The site on this bacterial DUF4258 domain-containing protein is rich in lysine and arginine, with only a little hydrophobic surface and the occasional acid. A binder has to cover the nonpolar side chains while matching the charges one by one. All structures and binding effects here are computed, and none has been measured.

The target sequence: MKIKDSDIHHHLNVRMLQRGISKEEIEITINKGWSVEDVKEGTIGKTFVFPYNNYWEGKYYKEKEVTAYYKMKEEKIILLTTKARYGKSFKKGGH

The starting minibinder, of 64 residues: SAKRIVEAILDALTAAQANTMLEYHNNPGISPEIVDRILSFLDFLDREVERLFGPALQEDDDDQ

In silico complex, binder last:
Amino acid sequence: MKIKDSDIHHHLNVRMLQRGISKEEIEITINKGWSVEDVKEGTIGKTFVFPYNNYWEGKYYKEKEVTAYYKMKEEKIILLTTKARYGKSFKKGGH
Amino acid sequence: SAKRIVEAILDALTAAQANTMLEYHNNPGISPEIVDRILSFLDFLDREVERLFGPALQEDDDDQ
């Protein structure tokens, strides 16, 4: 599944820039990620952990965890929001 | 721990953002301007939580 620029609301673009999240990371997260539990009816959440080994805002992190929340309407994706965490040793695959 | 409390707050703000967008898409009559103001306010809160409580987020995961 691919994400078009038209799928991204302007506030989501701002949040992505502020959090260092790319469209490509959202695509990978949706396609390869594991499901987030306790989401509202009709909402899908996916999480994926990326190797990072870099600095974010002056601090070093080994990993970046990206979460994307979306819904499907008539076989089209509607992105709701996204978040990122920078850290180490994030759980992967719900394990 | 303080880290878990701060993370819970950030998760609640993320959920509010998702729910706001969900309602906007499900209800075409909702004012785009109200949605923009709500999303801007939630984003501001999110950034303030990180600014005010950033040290707690930097704690190791070695909880007591």

Binder helix 1 lies along the target's strands, setting M21 and L22 against target L80. Helix 2 runs beside the target helix that carries H11, R15, Q18 and R19. Each trial modifies the incumbent, the best design so far.

## Trial 1: D43A

D43A, in helix 2, is predicted to improve binding and becomes the incumbent. The aspartate only grazes target R15, and alanine makes no lasting contact. The gain may come from shedding a poorly paired charge, though hydrogen bonds also shift elsewhere, with a new one from binder D36 to target H11.

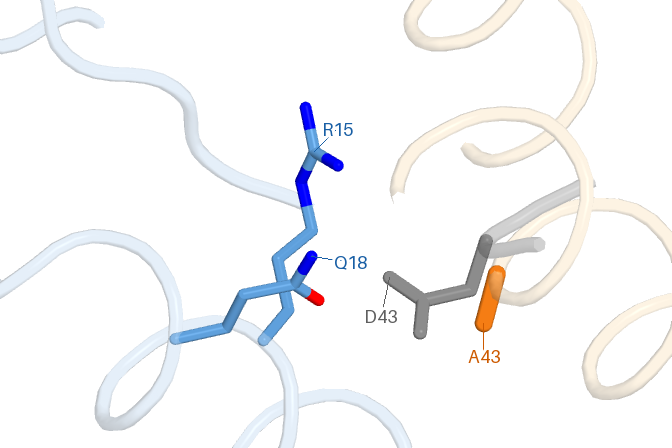
D43A, with the old side chain gray, the new one orange, and target R15 and Q18 blue. Dashes in these pictures mark polar contacts in a single prediction; the text follows the consensus of the predictions, so the two can differ.

## Trial 2: A18V/H25R/N26Y

Predicted affinity falls sharply with A18V/H25R/N26Y. In the incumbent's helix 1, A18 sits lightly against target Y69, L80 and T81, H25 rests on target I78, and N26 hydrogen-bonds to target K71. The variant cannot be placed reliably. Crowding by larger side chains is plausible, but no single swap can be blamed.

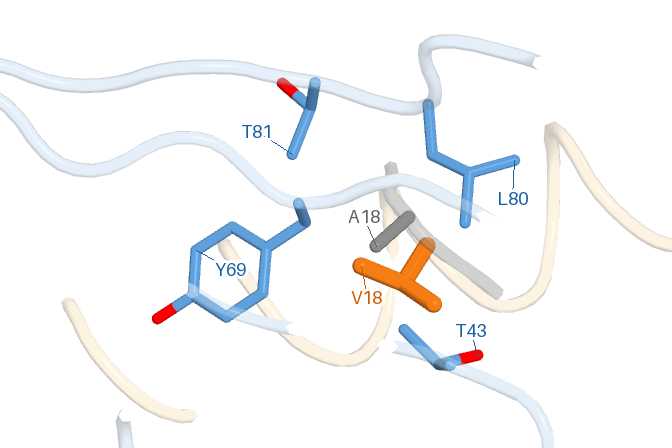
A18V with target T43, Y69, L80 and T81.

## Trial 3: H25E/E50M

H25E/E50M is predicted to be neutral and is not kept. Glutamate leans on target I78 as histidine does. Methionine gives up a salt bridge to target R19 but also escapes the like charge of target E57, so the effects may cancel.

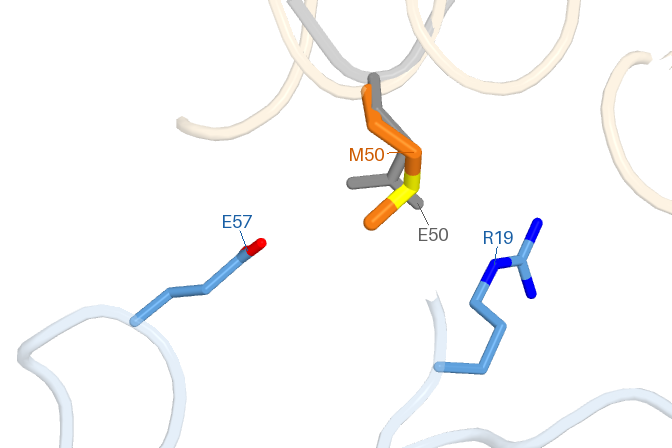
E50M with target R19 and E57.

## Trial 4: A43N/E50R

The calculation favors A43N/E50R, and both helix 2 swaps carry forward. Unlike alanine, N43 hydrogen-bonds to the backbone of target H11 and, through its own backbone, to target Q18. R50 trades the salt bridge with target R19 for one with E57, bonds to the Q18 backbone, and lies against R19 despite their like charges. Either swap could supply the gain.

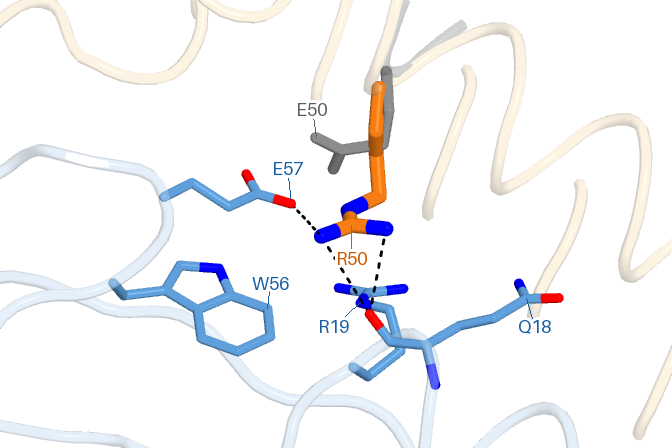
E50R with target Q18, R19, W56 and E57.

## Trial 5: E7Y/N19P

E7Y/N19P is far inferior by the score. Tyrosine settles against target R85, which E7 only brushes in this incumbent, while proline loses a faint contact with target K40. Proline lacks a backbone NH and may distort helix 1, consistent with binder Q17 losing its hydrogen bond to target R15, but the swaps are not separated.

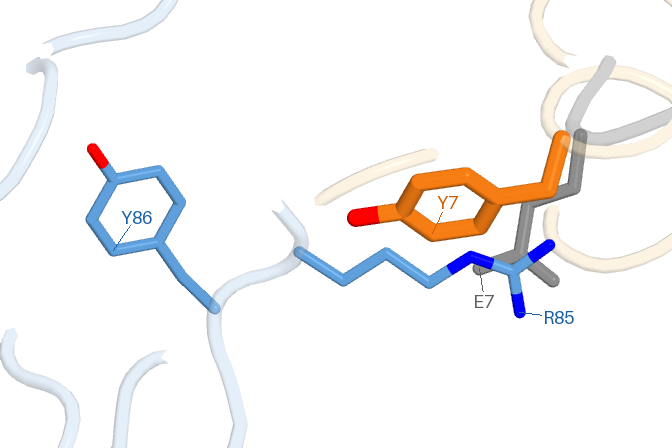
E7Y with target R85 and Y86.

## Trial 6: A15E

A15E leaves predicted affinity essentially unchanged, and the incumbent stands. Neither side chain at this helix 1 position engages the target, which suggests that negative charge needs a partner to help, even against so basic a site.

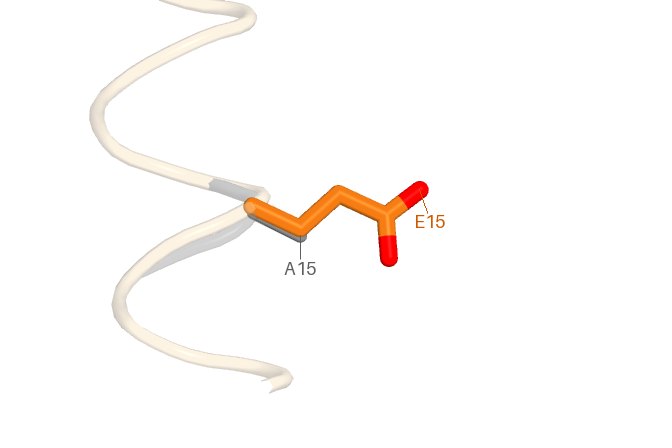
A15E, with no target residue near enough to draw.

## Trial 7: D11E/R50Y

D11E/R50Y is predicted to impair binding. The longer acid in helix 1 retains the salt bridge to target K83. Tyrosine still lies against target R19 but forfeits arginine's bonds to E57 and the Q18 backbone, which seems the likelier cost.

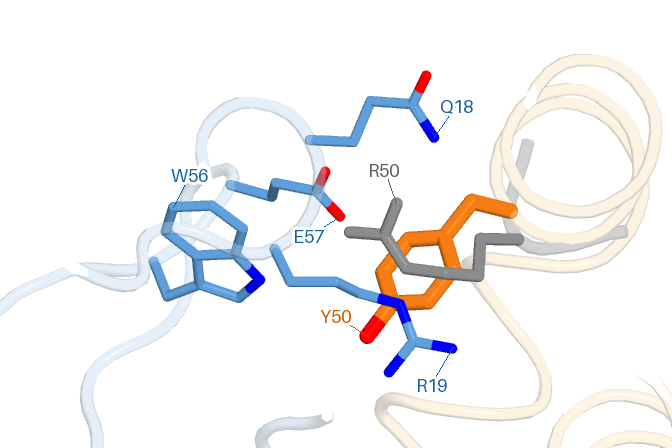
R50Y with target Q18, R19, W56 and E57.

## Trial 8: N19Q/M21I

N19Q/M21I is disfavored by the calculation. Glutamine makes fuller contact with target K40, and isoleucine stays on target L80. However, binder T14 leaves target K83, and binder N26 loses its hydrogen bond to target K71. The new shapes may alter how helix 1 sits.

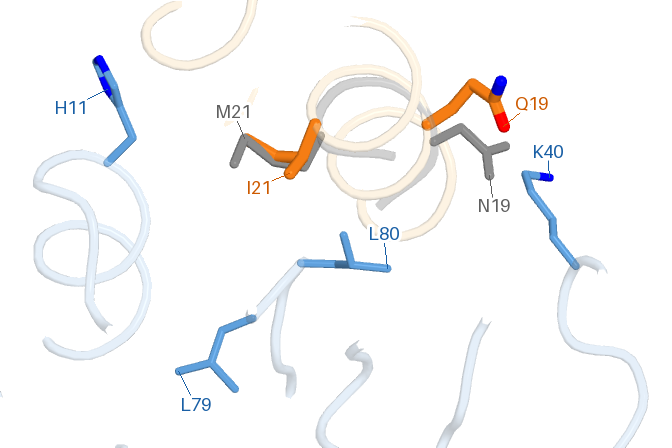
M21I and N19Q with target H11, K40, L79 and L80.

## Trial 9: A18P

A18P is predicted to be strongly deleterious. Alanine lightly meets target L80 and T81, whereas the proline variant has no dependable bound arrangement. Proline probably disrupts helix 1 where it crosses the strands. Together with the valine variant, this hints that the position needs a small helix former.

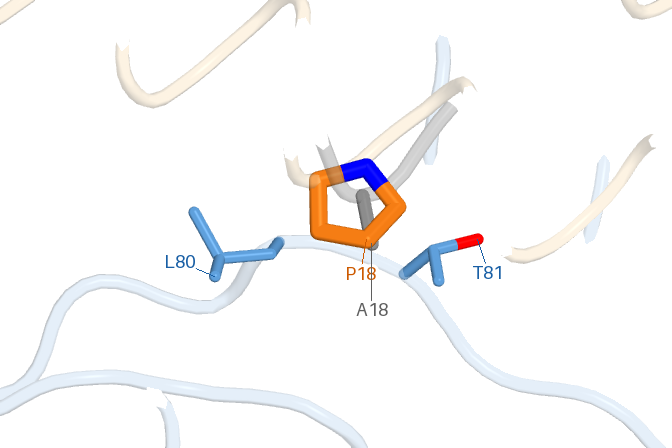
A18P with target L80 and T81.

## Trial 10: A15E/N26D/G54L

Predicted affinity rises with A15E/N26D/G54L, the new incumbent. D26 turns a hydrogen bond with target K71 into a salt bridge. L54 reaches target E57, where glycine makes no contact, and may also steady helix 2. E15 remains unengaged and is neutral alone, so the benefit probably lies with one or both of the others.

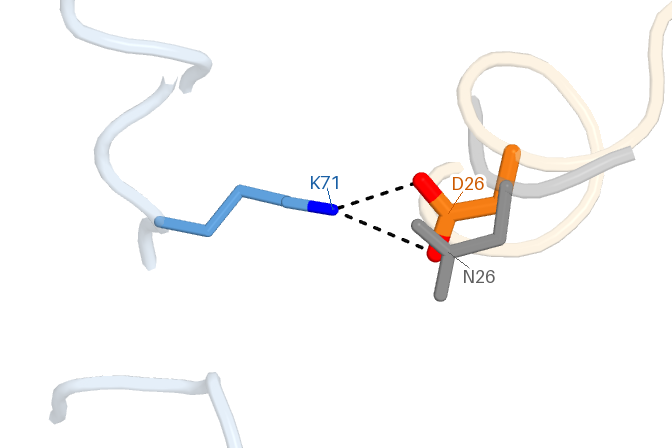
N26D with target K71.

## Trial 11: L10E/T14V/D63N

L10E/T14V/D63N ties with the incumbent by the score and is set aside. In helix 1, E10 gains a salt bridge to target R19, while V14 keeps threonine's packing against target Y69 and K83 but lacks the hydroxyl to bond with R15. Gain and loss may offset each other. Binder position 63 stays free.

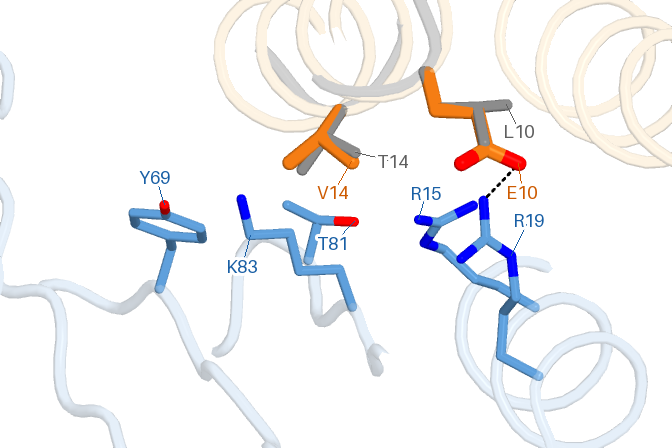
T14V and L10E with target R15, R19, Y69 and K83.

## Trial 12: D63N

On its own, D63N is predicted to be neutral, so it is not retained. The residue lies in the binder's tail, where neither acid nor amide holds on to the target.

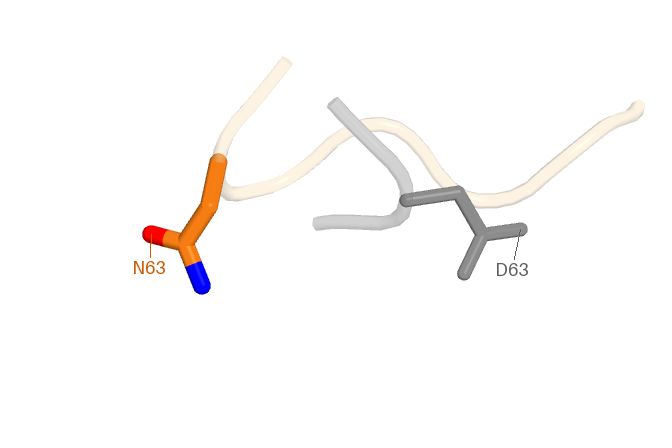
D63N, with the old binder overlaid on the new pose and no target residue close enough to show.

## Trial 13: T14D

T14D is inferior by the score. Aspartate forms salt bridges with target R15 and R19, replacing threonine's hydrogen bond to R15 and its packing against Y69 and K83. Those ion pairs apparently fail to repay the lost packing and the cost of stripping water from a carboxylate.

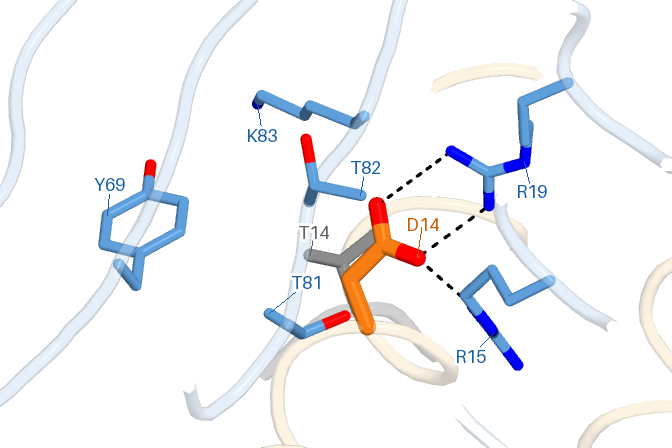
T14D with target R15, R19, Y69 and K83.

## Trial 14: T14D/D60E

With T14D/D60E, predicted affinity falls steeply. D14 again exchanges packing for salt bridges, while E60, in the tail, preserves the salt bridge to target K59. The larger drop suggests that D60E adds a cost in this background, though its contacts do not show why.

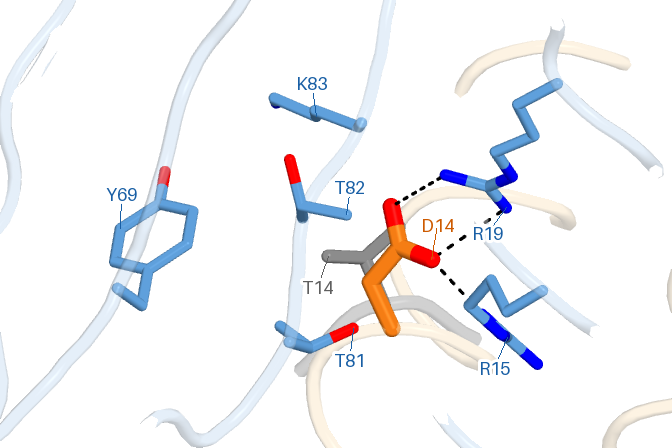
T14D among target R15, R19, Y69, T81, T82 and K83.

## Trial 15: I34E

The calculation is indifferent to I34E, and the incumbent remains. This helix 2 position makes no persistent target contact as either isoleucine or glutamate, so the new charge apparently finds nothing to pair with.

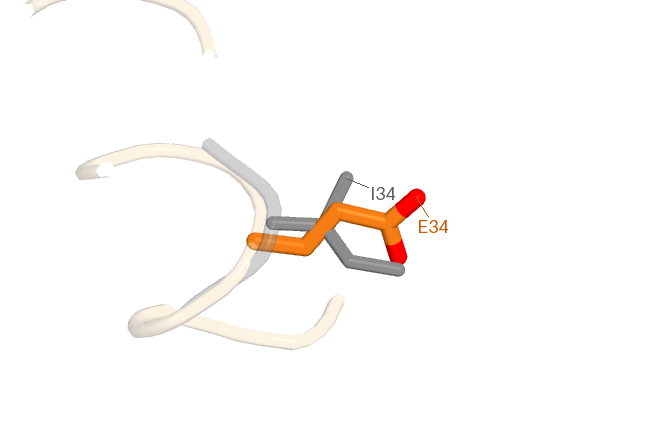
I34E, with no target residue within drawing range.

## Trial 16: L39V/D46E/Q58R

L39V/D46E/Q58R, all in helix 2, is heavily disfavored by the calculation. V39 still meets target H11, and R58 keeps glutamine's contacts with target E57 and K59, though it brings positive charge near that lysine. D46 bridges target R15 and R19, whereas E46 holds only R15. Binder N43, R50 and L54 also lose contacts, suggesting a disturbance along the helix that cannot be assigned to one swap.

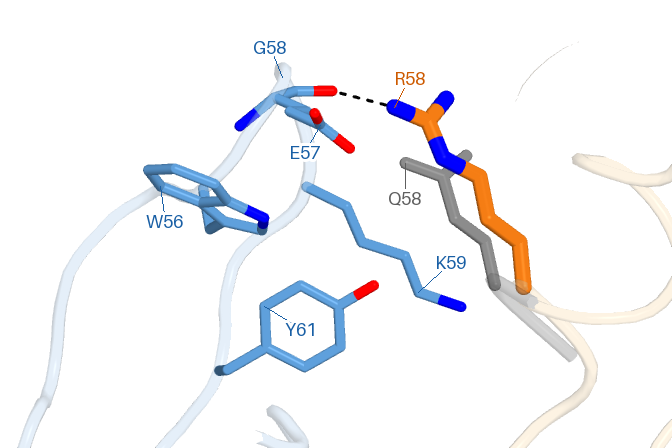
Q58R with target W56, E57, K59 and Y61.

## Trial 17: D61H

D61H has no clear effect on predicted affinity and is not adopted. Histidine loses the tail aspartate's marginal contact with target K88, while binder D63 picks up a hydrogen bond to that lysine's backbone. The tail seems able to rearrange at little cost.

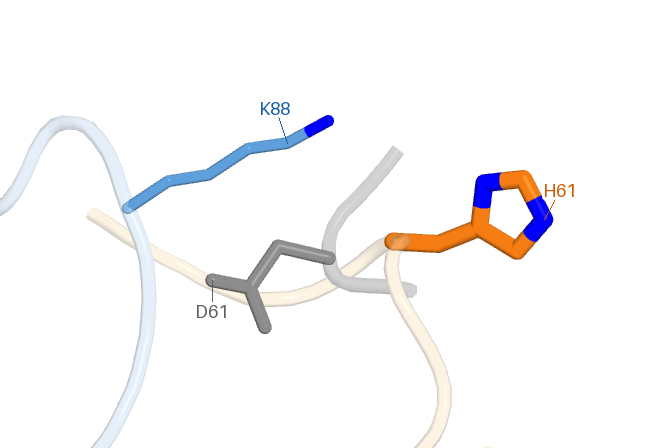
D61H with target K88.

## What the target wants

The best design comes from trial 10. It carries A15E/N26D/D43N/E50R/G54L relative to the start and is far superior to it by the score, with a confidently predicted interface.

Its sequence: SAKRIVEAILDALTEAQANTMLEYHDNPGISPEIVDRILSFLNFLDREVRRLFLPALQEDDDDQ

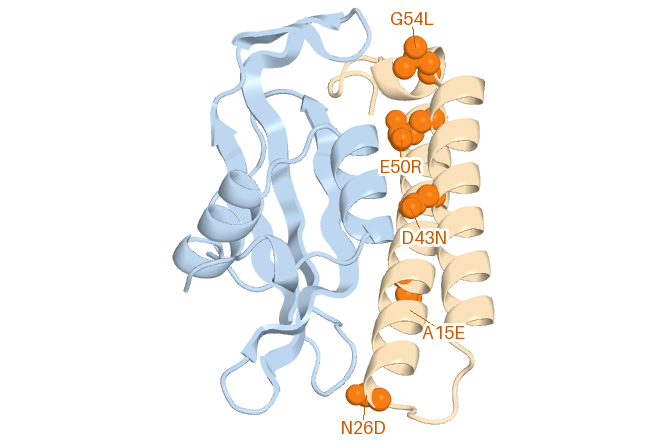
The final complex, with the target pale blue, the binder pale orange, and side chains that differ from the start as orange spheres.

On binder helix 1, the predictions favor close packing flanked by well-placed acids. E7, D11 and D26 pair with target R85, K83 and K71, respectively. Between them, T14 combines packing with a hydrogen bond, Q17 bonds to target R15 and T81, A18 stays small, and hydrophobic M21 and L22 cover target L80. Binder Q17 and L22 are never varied, so their roles rest on modelled contacts alone.

On helix 2, the favored design has L39 against target H11, a neutral hydrogen-bonding residue at 43, and a short acid at 46 engaging both target R15 and R19. Arginine at 50 and leucine at 54 meet target E57. Several of these preferences come from combined swaps and remain tentative.

The predictions argue against proline within helix 1, aspartate at binder positions 14 or 43 and, less certainly, extra bulk at 18 or longer acids at 46 and 60. Charge changes away from the interface do little. Even on this basic surface, a new salt bridge appears useful only when it spares the packing already there.